# Fitting a nanobody to a thioredoxin from Opitutaceae

How does a binder hold on to a patch where an exposed tryptophan and several aliphatic side chains lie among charged groups and open backbone? It has to cover the greasy parts while leaving any polar atom it buries with a partner. That is the problem posed by this site on a thioredoxin from Opitutaceae, and the binder is a nanobody of 112 residues. Nothing here has been measured: every structure and every effect on binding comes from computation.

Target sequence: MESTSSLVSHATVADFASVALDASADRLVLVDFWAGWCGPCKAMSPVLDEIASTHPDTVKVVKVDVDSEQKLALDHGIRALPTLLLIKDRAVVKQLVGLQSAAAISEAVAAA

Starting nanobody: EVQLVESGGGLVQAGGSLRLSCVASGIDISDGIMAWYRQPPGNERDWVATIHKFLTAYADSVKGRFTVSRDNAKNTLYLQMNSLEPEDTATYYCWDQDHDIWGQGTLVTVSS

The two are predicted to dock like this:
Amino acid sequence: MESTSSLVSHATVADFASVALDASADRLVLVDFWAGWCGPCKAMSPVLDEIASTHPDTVKVVKVDVDSEQKLALDHGIRALPTLLLIKDRAVVKQLVGLQSAAAISEAVAAA
Amino acid sequence: EVQLVESGGGLVQAGGSLRLSCVASGIDISDGIMAWYRQPPGNERDWVATIHKFLTAYADSVKGRFTVSRDNAKNTLYLQMNSLEPEDTATYYCWDQDHDIWGQGTLVTVSS
Repeated sequence: MESTSSLVSHATVADFASVALDASADRLVLVDFWAGWCGPCKAMSPVLDEIASTHPDTVKVVKVDVDSEQKLALDHGIRALPTLLLIKDRAVVKQLVGLQSAAAISEAVAAA
Repeated sequence: EVQLVESGGGLVQAGGSLRLSCVASGIDISDGIMAWYRQPPGNERDWVATIHKFLTAYADSVKGRFTVSRDNAKNTLYLQMNSLEPEDTATYYCWDQDHDIWGQGTLVTVSS
């Protein structure tokens, strides 16, 4: 049972390197940029949780609340929400903008 | 008096474009959470887009076709609507979430 390298984490500017970038050496990390005012973000969140829970050895989800972490959003060029970054070996290998279906996310994960 | 006034609606052919404006008076809408909603005839009011500072979110039905923006110098919120479809026919409202104030609406009719 792993709390800091768990299947789903919430990140801040202070710990993003650890919970997302470092973790991406072991698992594909899905970084979900979201906000409370974003309806599609709320719809996508449980889909991501389900994907992480069904692929615990290969996928981790990191969630970033952009209202709290505006610098992280700026540093990654995030303009539209939701935005999903797929990170492998500390590099962004895929960016998905807007609401995504479970099938679309699963397909992107398989191809990464 | 505090108010939001939408303009720019009208009749347009399918495939056309319109730009809606929402001018705020008595409040400053800079960097706040502002949204566009629409109410199709005989239907509920649906969310269209939100802007907060540099971040935006869009309903899936308008993603890629509509762009929300703000001009802080003019205290005005915009909605650029491209590739319009008959299903976009609705009364469009702007909403200031921070002050919970709605405009009166502007009618957009898209003919096939």

Numbering is sequential along each chain and follows no antibody scheme. In the starting model, most of the contact comes from CDR2. The nanobody's Thr50, His52, Leu55 and Ala57, along with Ile33 of CDR1, gather around the target's Trp37. The nanobody's Phe54 lies against the target helix bearing Gln70, Ala73 and Leu74, while its Thr56 pairs with the target backbone at Arg79 and Leu81. Each step alters the parent, meaning the best design so far, and is judged against it.

## Around the target's Trp37 and the neighbouring backbone

The first step combines T50W and T56D, and is predicted to destabilize the complex severely. In the parent, Thr50 rests against the target's Trp37, and Thr56 hydrogen bonds to the backbone of Arg79 and Leu81. The variant has no reliable pose, so its contacts cannot be read. A bulky indole could crowd Trp37, and a carboxylate would be a poor partner for a backbone carbonyl, but the two effects cannot be separated.

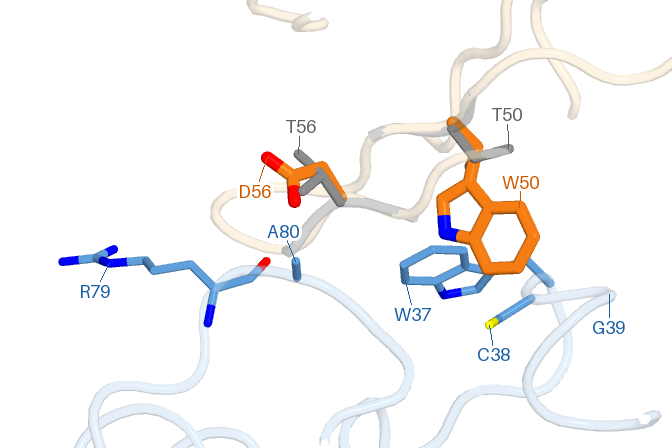
T50W and T56D laid onto the parent's pose near Trp37, Arg79 and Ala80, with old side chains in gray, new ones in orange and target residues in blue. The close-ups each come from a single predicted structure, whose polar contacts are dashed; some don't hold up in repeat predictions, and the text doesn't count them.

With T56N alone, the modelled interaction gets much weaker, and no dependable pose emerges. Besides pairing main chain to main chain, the parent's Thr56 makes a further hydrogen bond to the backbone of the target's Arg79. Asparagine is polar too, but its longer, flat amide may fit poorly where two backbones run so close together.

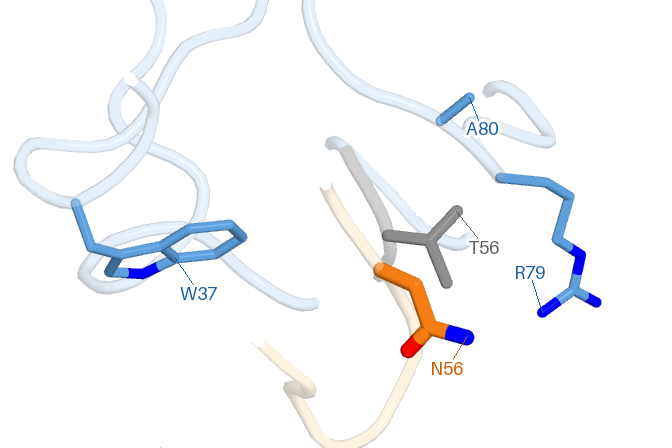
T56N beside the target's Trp37, Arg79 and Ala80.

Making H52N and K53Y together is predicted to be very harmful. The nanobody's His52 touches Trp37 and hydrogen bonds to Asp67 on the target, whereas Lys53 only grazes Gln70. Asparagine may be too short to do both of the histidine's jobs. With the variant's placement uncertain, though, the tyrosine could be just as responsible.

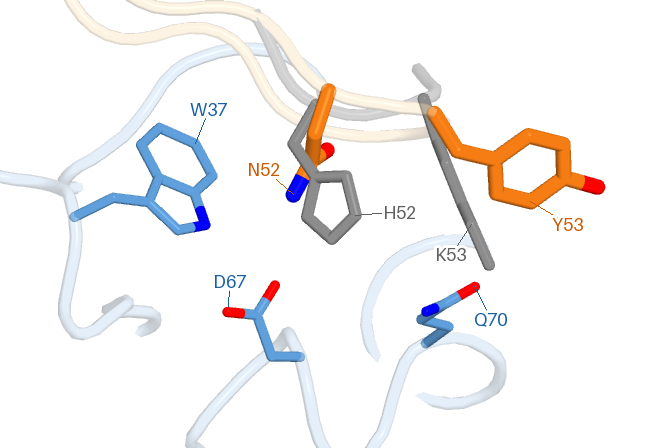
H52N and K53Y superimposed on the parent's pose, with the target's Trp37, Asp67 and Gln70.

T50V is predicted to destabilize the complex, though less drastically. Valine has nearly the shape of threonine, with a methyl in place of the hydroxyl, and it still packs against the target's Trp37. The nanobody's Ala57, however, loses its contact with that ring. Perhaps the hydroxyl helps set the local geometry of CDR2; the contacts alone do not settle it.

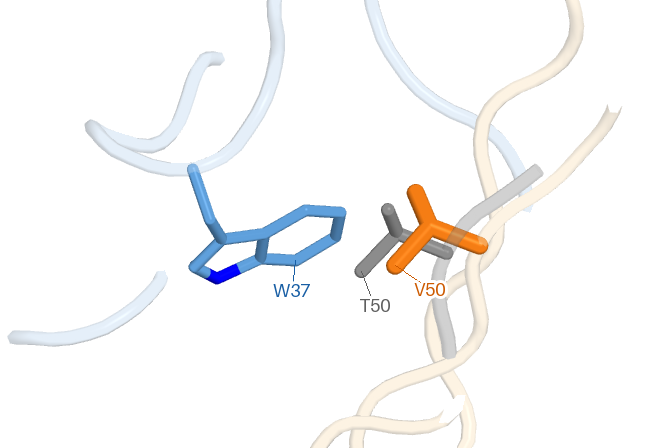
T50V next to the target's Trp37.

When T50V is paired with Y58L, the modelled interaction gets far weaker and the pose becomes uncertain. Since the valine alone costs less, the leucine seems to add harm of its own. The parent's Tyr58 only brushes the target's Pro40 and Leu81, so direct contact explains little. Its ring may instead help support the nanobody's own structure.

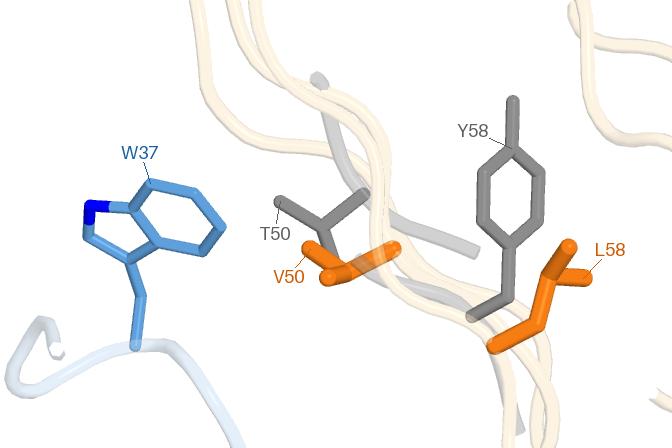
T50V and Y58L, with the target's Trp37 drawn.

## The nonpolar contacts of CDR1 and CDR2

A large destabilization is predicted for T50Y with F54L. The parent's Phe54 spreads across the target's Gln70, Ala73, Leu74 and Arg79, a surface that leucine would probably cover less fully. Tyrosine, meanwhile, needs much more room beside Trp37 than Thr50 does. Either could matter, and there is no trustworthy pose to decide between them.

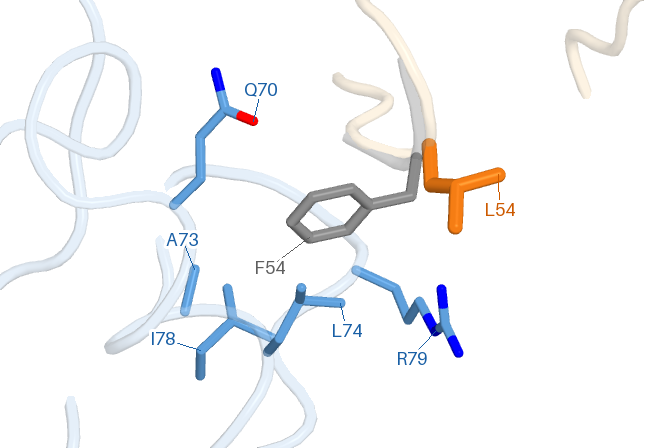
F54L set onto the parent's pose, facing the target's Gln70, Ala73, Leu74 and Arg79.

The next step, K53P with F54M, is also predicted to do a great deal of harm, and the nanobody cannot be placed with confidence. Lys53 has little contact with the target to lose, but proline restricts the backbone and could reshape the CDR2 turn. Methionine keeps position 54 hydrophobic, while offering the target helix a flexible chain in place of a rigid, flat ring.

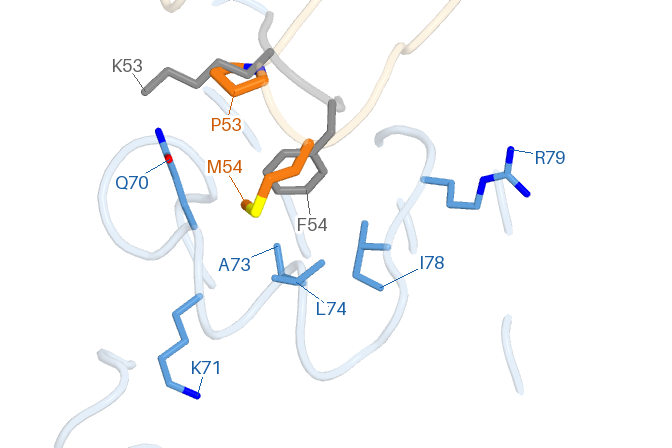
K53P and F54M near the target's Gln70, Ala73, Leu74 and Arg79.

T50L and L55R together weaken the modelled interaction sharply, leaving no settled pose. The parent's Leu55 sits among the target's Trp37, Val66, Ile78 and Arg79, in a largely nonpolar pocket. Arginine would bring a positive charge into that pocket, close to another arginine, which is plausibly costly. The leucine also alters position 50's fit against Trp37, so the blame may be shared.

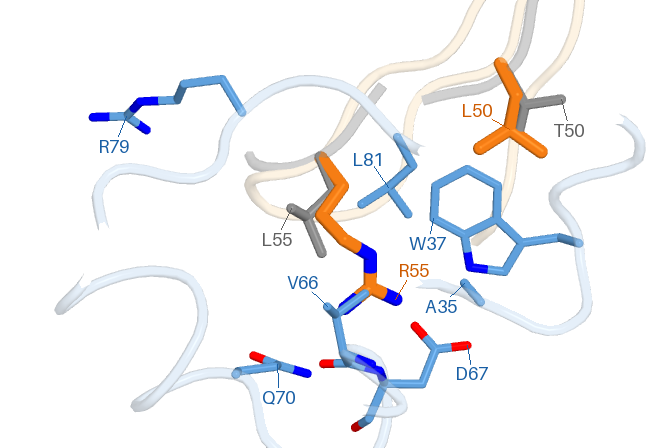
T50L and L55R overlaid on the parent's pose, among the target's Trp37, Val66, Arg79 and Leu81.

Putting isoleucine at two positions, T50I and F54I, is predicted to destabilize the complex greatly. The new contacts are unknown because the pose is unreliable. Isoleucine keeps the branching of Thr50 but drops its hydroxyl beside the target's Trp37, and it lacks the broad face that Phe54 presents to the helix. Hydrophobicity alone does not seem to be enough for this pair of positions.

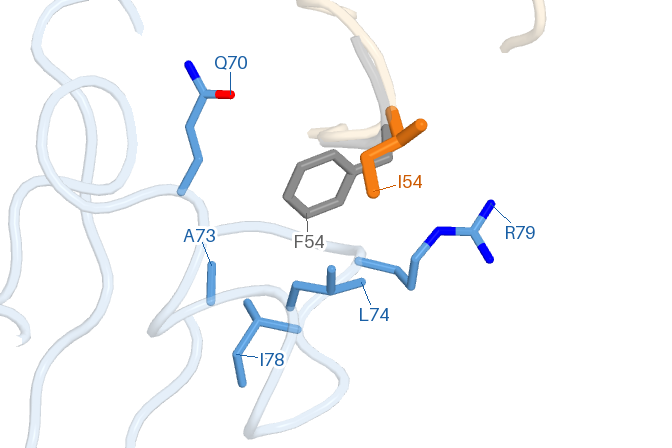
F54I against the target's Gln70, Ala73, Leu74 and Arg79.

I33M with T50I is predicted to be harmful, by a more moderate margin. Both parent residues touch the target's Trp37, and again the variant has no secure pose. This step shares T50I with the previous one, and its smaller loss hints that replacing Phe54 carries a cost of its own. The methionine's contribution remains unknown.

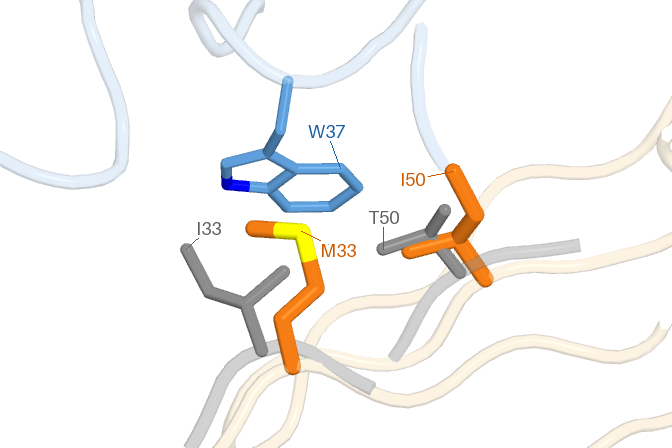
I33M and T50I around the target's Trp37.

For L55I combined with A57P, the modelled interaction gets much weaker, and no convincing arrangement is found. Isoleucine branches closer to the backbone than leucine and may fill the target's Val66 and Ile78 pocket differently. The nanobody's Ala57 nestles against the target's Trp37, Cys38 and Leu81. A proline there could disturb both that fit and the backbone pairing made by the preceding residue.

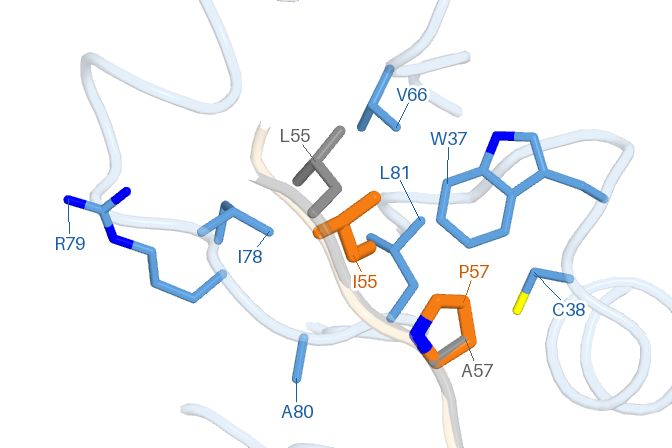
L55I and A57P placed on the parent's pose, with the target's Trp37, Cys38, Val66, Ile78 and Leu81.

## Position 52 and the target's Asp67

H52K together with T56S is predicted to stabilize the complex substantially, and this variant becomes the parent. Lys52 keeps the histidine's contact with the target's Trp37, packs against Asp67, and forms a salt bridge with it where there was a hydrogen bond. Lysine suits such a spot, since its methylenes can lie along an indole while its charged tip reaches a carboxylate.

Ser56 retains the main-chain pairing with the target's Arg79 and Leu81 but lacks threonine's additional bond to Arg79. Elsewhere on the nanobody, Lys53 settles against Gln70 and Ala57 slips away from Trp37. The salt bridge is the likeliest source of the gain, although this step alone cannot show that.

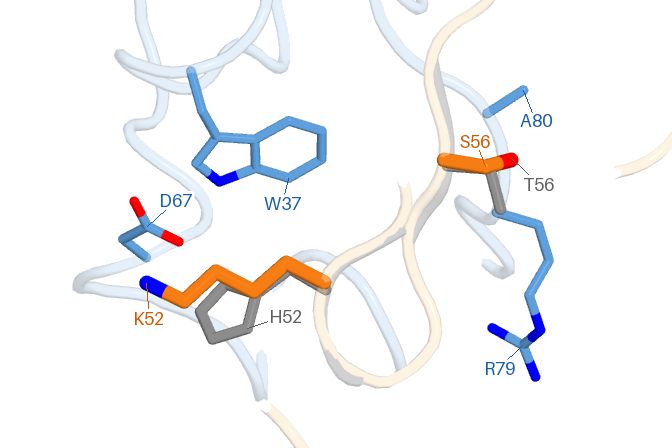
H52K and T56S with the target's Trp37, Asp67, Arg79 and Ala80.

Reversing the charge with K52E is predicted to be severely harmful, and the model no longer finds a clear pose. Glutamate cannot make the lysine's salt bridge and would face the target's Asp67 with a like charge. Because this is a single change, it is good evidence that position 52 matters, most likely through electrostatics.

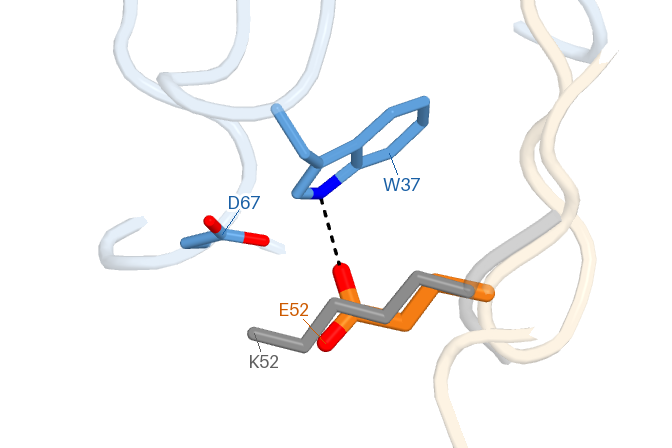
K52E near the target's Trp37 and Asp67.

With K52M and F54R, the modelled interaction again weakens greatly. Methionine resembles lysine's hydrocarbon stem and might still touch the target's Trp37, but it offers Asp67 no charge. Arginine replaces the ring lying on the helix with a cation near the target's Arg79. The pose is too uncertain to confirm either explanation.

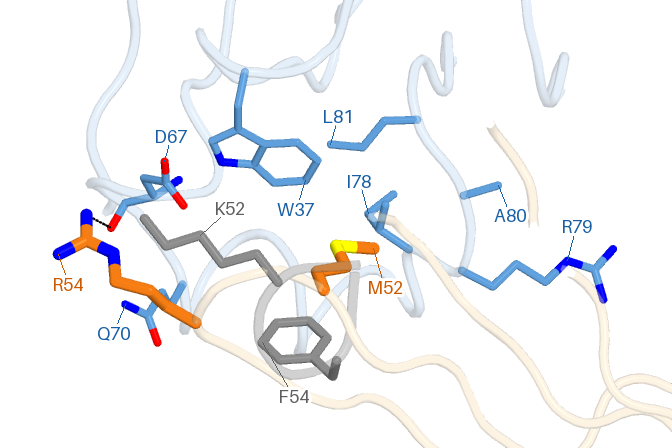
K52M and F54R, with the target's Trp37, Asp67, Gln70 and Arg79.

## From Trp37 across to the target helix

I33L and Q97K, made together, are predicted to be helpful, and both are carried forward. Leu33 in CDR1 packs on the target's Trp37, as isoleucine does before the change. Position 97 in CDR3 has no lasting contact with the target as either glutamine or lysine. A better fit against the indole or an indirect effect of the charge is possible, but the contacts do not account for the gain.

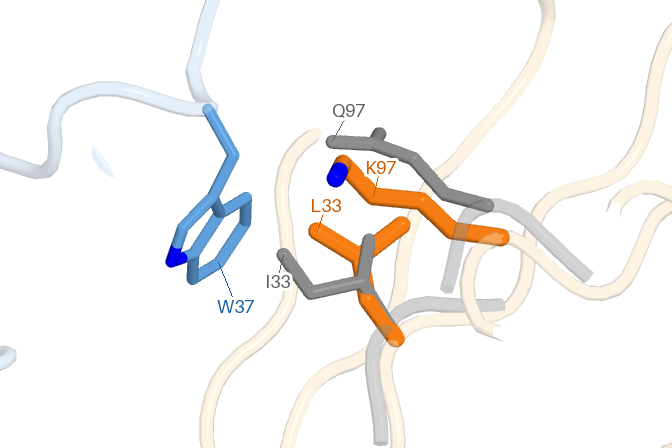
I33L and Q97K, with the target's Trp37 drawn.

The step combining T50F and F54W is predicted to destabilize the complex strongly, this time with contacts that can be read. Phe50 still touches the target's Trp37. Trp54 keeps Gln70, Ala73, Leu74 and Arg79 and adds a hydrogen bond to the backbone of Ile78. However, the nanobody's Leu55 loses a contact with Leu81 that it makes in the current parent. The larger rings may push CDR2 out of its best fit, and the new hydrogen bond evidently does not compensate.

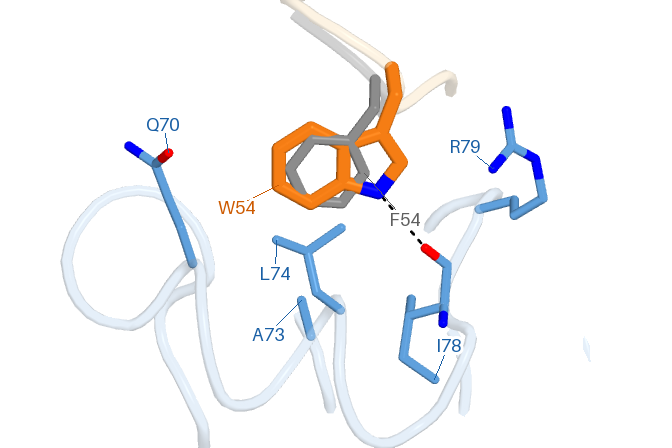
F54W beside the target's Gln70, Ala73, Leu74, Ile78 and Arg79.

L55Y with A57N makes the modelled interaction far weaker and leaves the pose in doubt. Tyrosine would carry a hydroxyl into the pocket where Leu55 meets the target's Trp37, Val66, Ile78, Arg79 and Leu81. Asparagine would put a larger, polar group where Ala57 fits against Cys38 and Leu81. Either might bury a polar group without a partner.

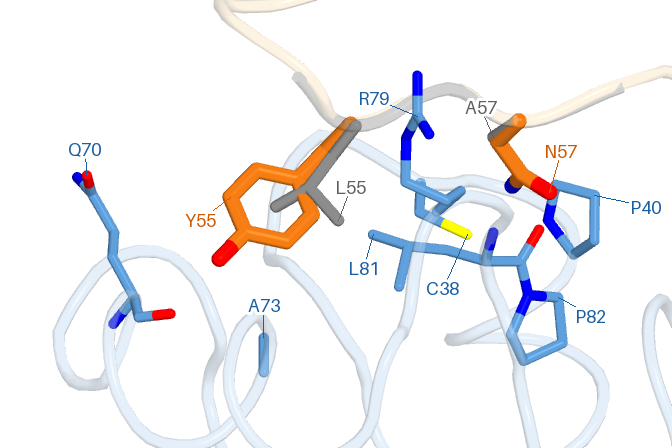
L55Y and A57N laid over the parent's pose, near the target's Cys38, Ala73, Arg79 and Leu81.

Restoring threonine with S56T is predicted to be harmless but no real help, so the parent keeps serine. The pairing with the target's Arg79 and Leu81 persists, the additional bond to the Arg79 backbone returns, and the nanobody's Phe54 gains a backbone hydrogen bond to Arg79. Those extra bonds bring no evident benefit. With serine and threonine about equivalent here, the earlier gain from H52K and T56S probably belongs to the lysine.

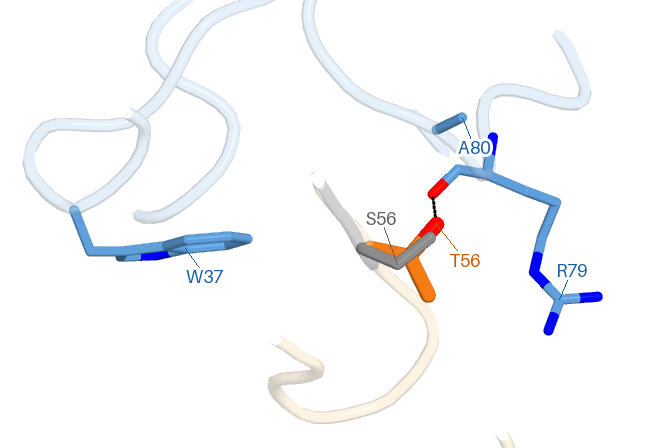
S56T alongside the target's Trp37, Arg79 and Ala80.

L55F is predicted to stabilize the complex, and it is kept. Phe55 retains the leucine's contacts with the target's Trp37, Val66, Ile78, Arg79 and Leu81, and also reaches Gln70, Ala73 and Leu74 on the helix. Its neighbours give some ground: Lys53 loses its packing and a hydrogen bond with Gln70, and Phe54 leaves Ala73. Filling the pocket more completely appears to outweigh those losses. The pocket thus has room for a ring, which suggests that the trouble with L55Y and A57N lies in the hydroxyl, the asparagine or both.

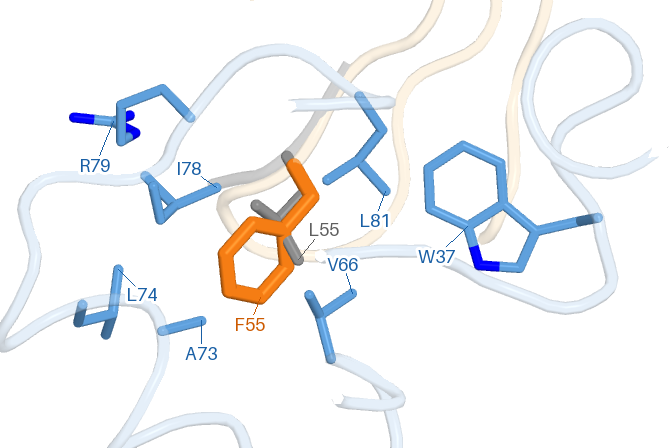
L55F among the target's Trp37, Val66, Ala73, Leu74, Ile78 and Leu81.

## What this thioredoxin asks of a binder

The best design overall carries I33L, H52K, L55F, T56S and Q97K. Its interface is modelled with confidence, and its predicted interaction is much stronger than that of the starting nanobody.

Final nanobody: EVQLVESGGGLVQAGGSLRLSCVASGIDISDGLMAWYRQPPGNERDWVATIKKFFSAYADSVKGRFTVSRDNAKNTLYLQMNSLEPEDTATYYCWDKDHDIWGQGTLVTVSS

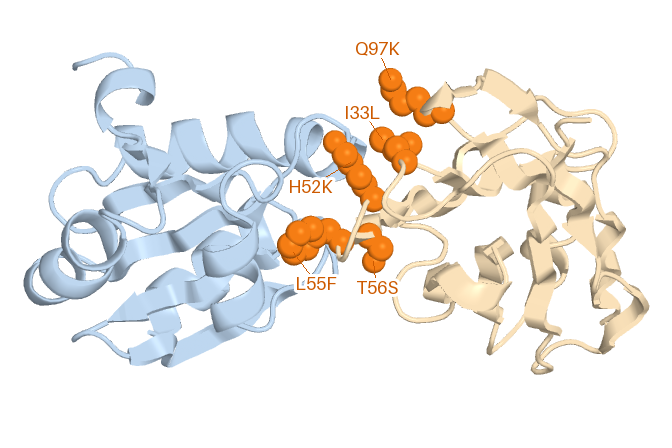
The whole final complex, with the target in pale blue, the nanobody in pale orange and the side chains that differ from the start as orange spheres.

The predictions favor a binder that surrounds the target's Trp37, here with Leu33, Thr50, Lys52 and Phe55. Position 52 does best with a long, positive side chain that can also reach Asp67. Position 55 does best with a nonpolar aromatic ring spanning the pocket from Trp37 and Val66 to the helix. Position 56 takes a small hydroxyl residue, serine or threonine, with its main chain paired to the target's Arg79 and Leu81. At the edges, the nanobody's framework adds Trp47 against Pro40 and a hydrogen bond from Lys63 to the backbone of Leu99, neither of them tested.

The predictions also favor keeping the nanobody's Thr50, Phe54, Ala57 and Tyr58, though the case for Phe54 and Ala57 rests entirely on paired changes. They argue most directly against a negative charge at 52, asparagine at 56 and valine at 50. Less certainly, they warn against bulk at 50, charged or polar groups in the pocket at 55, and proline within CDR2.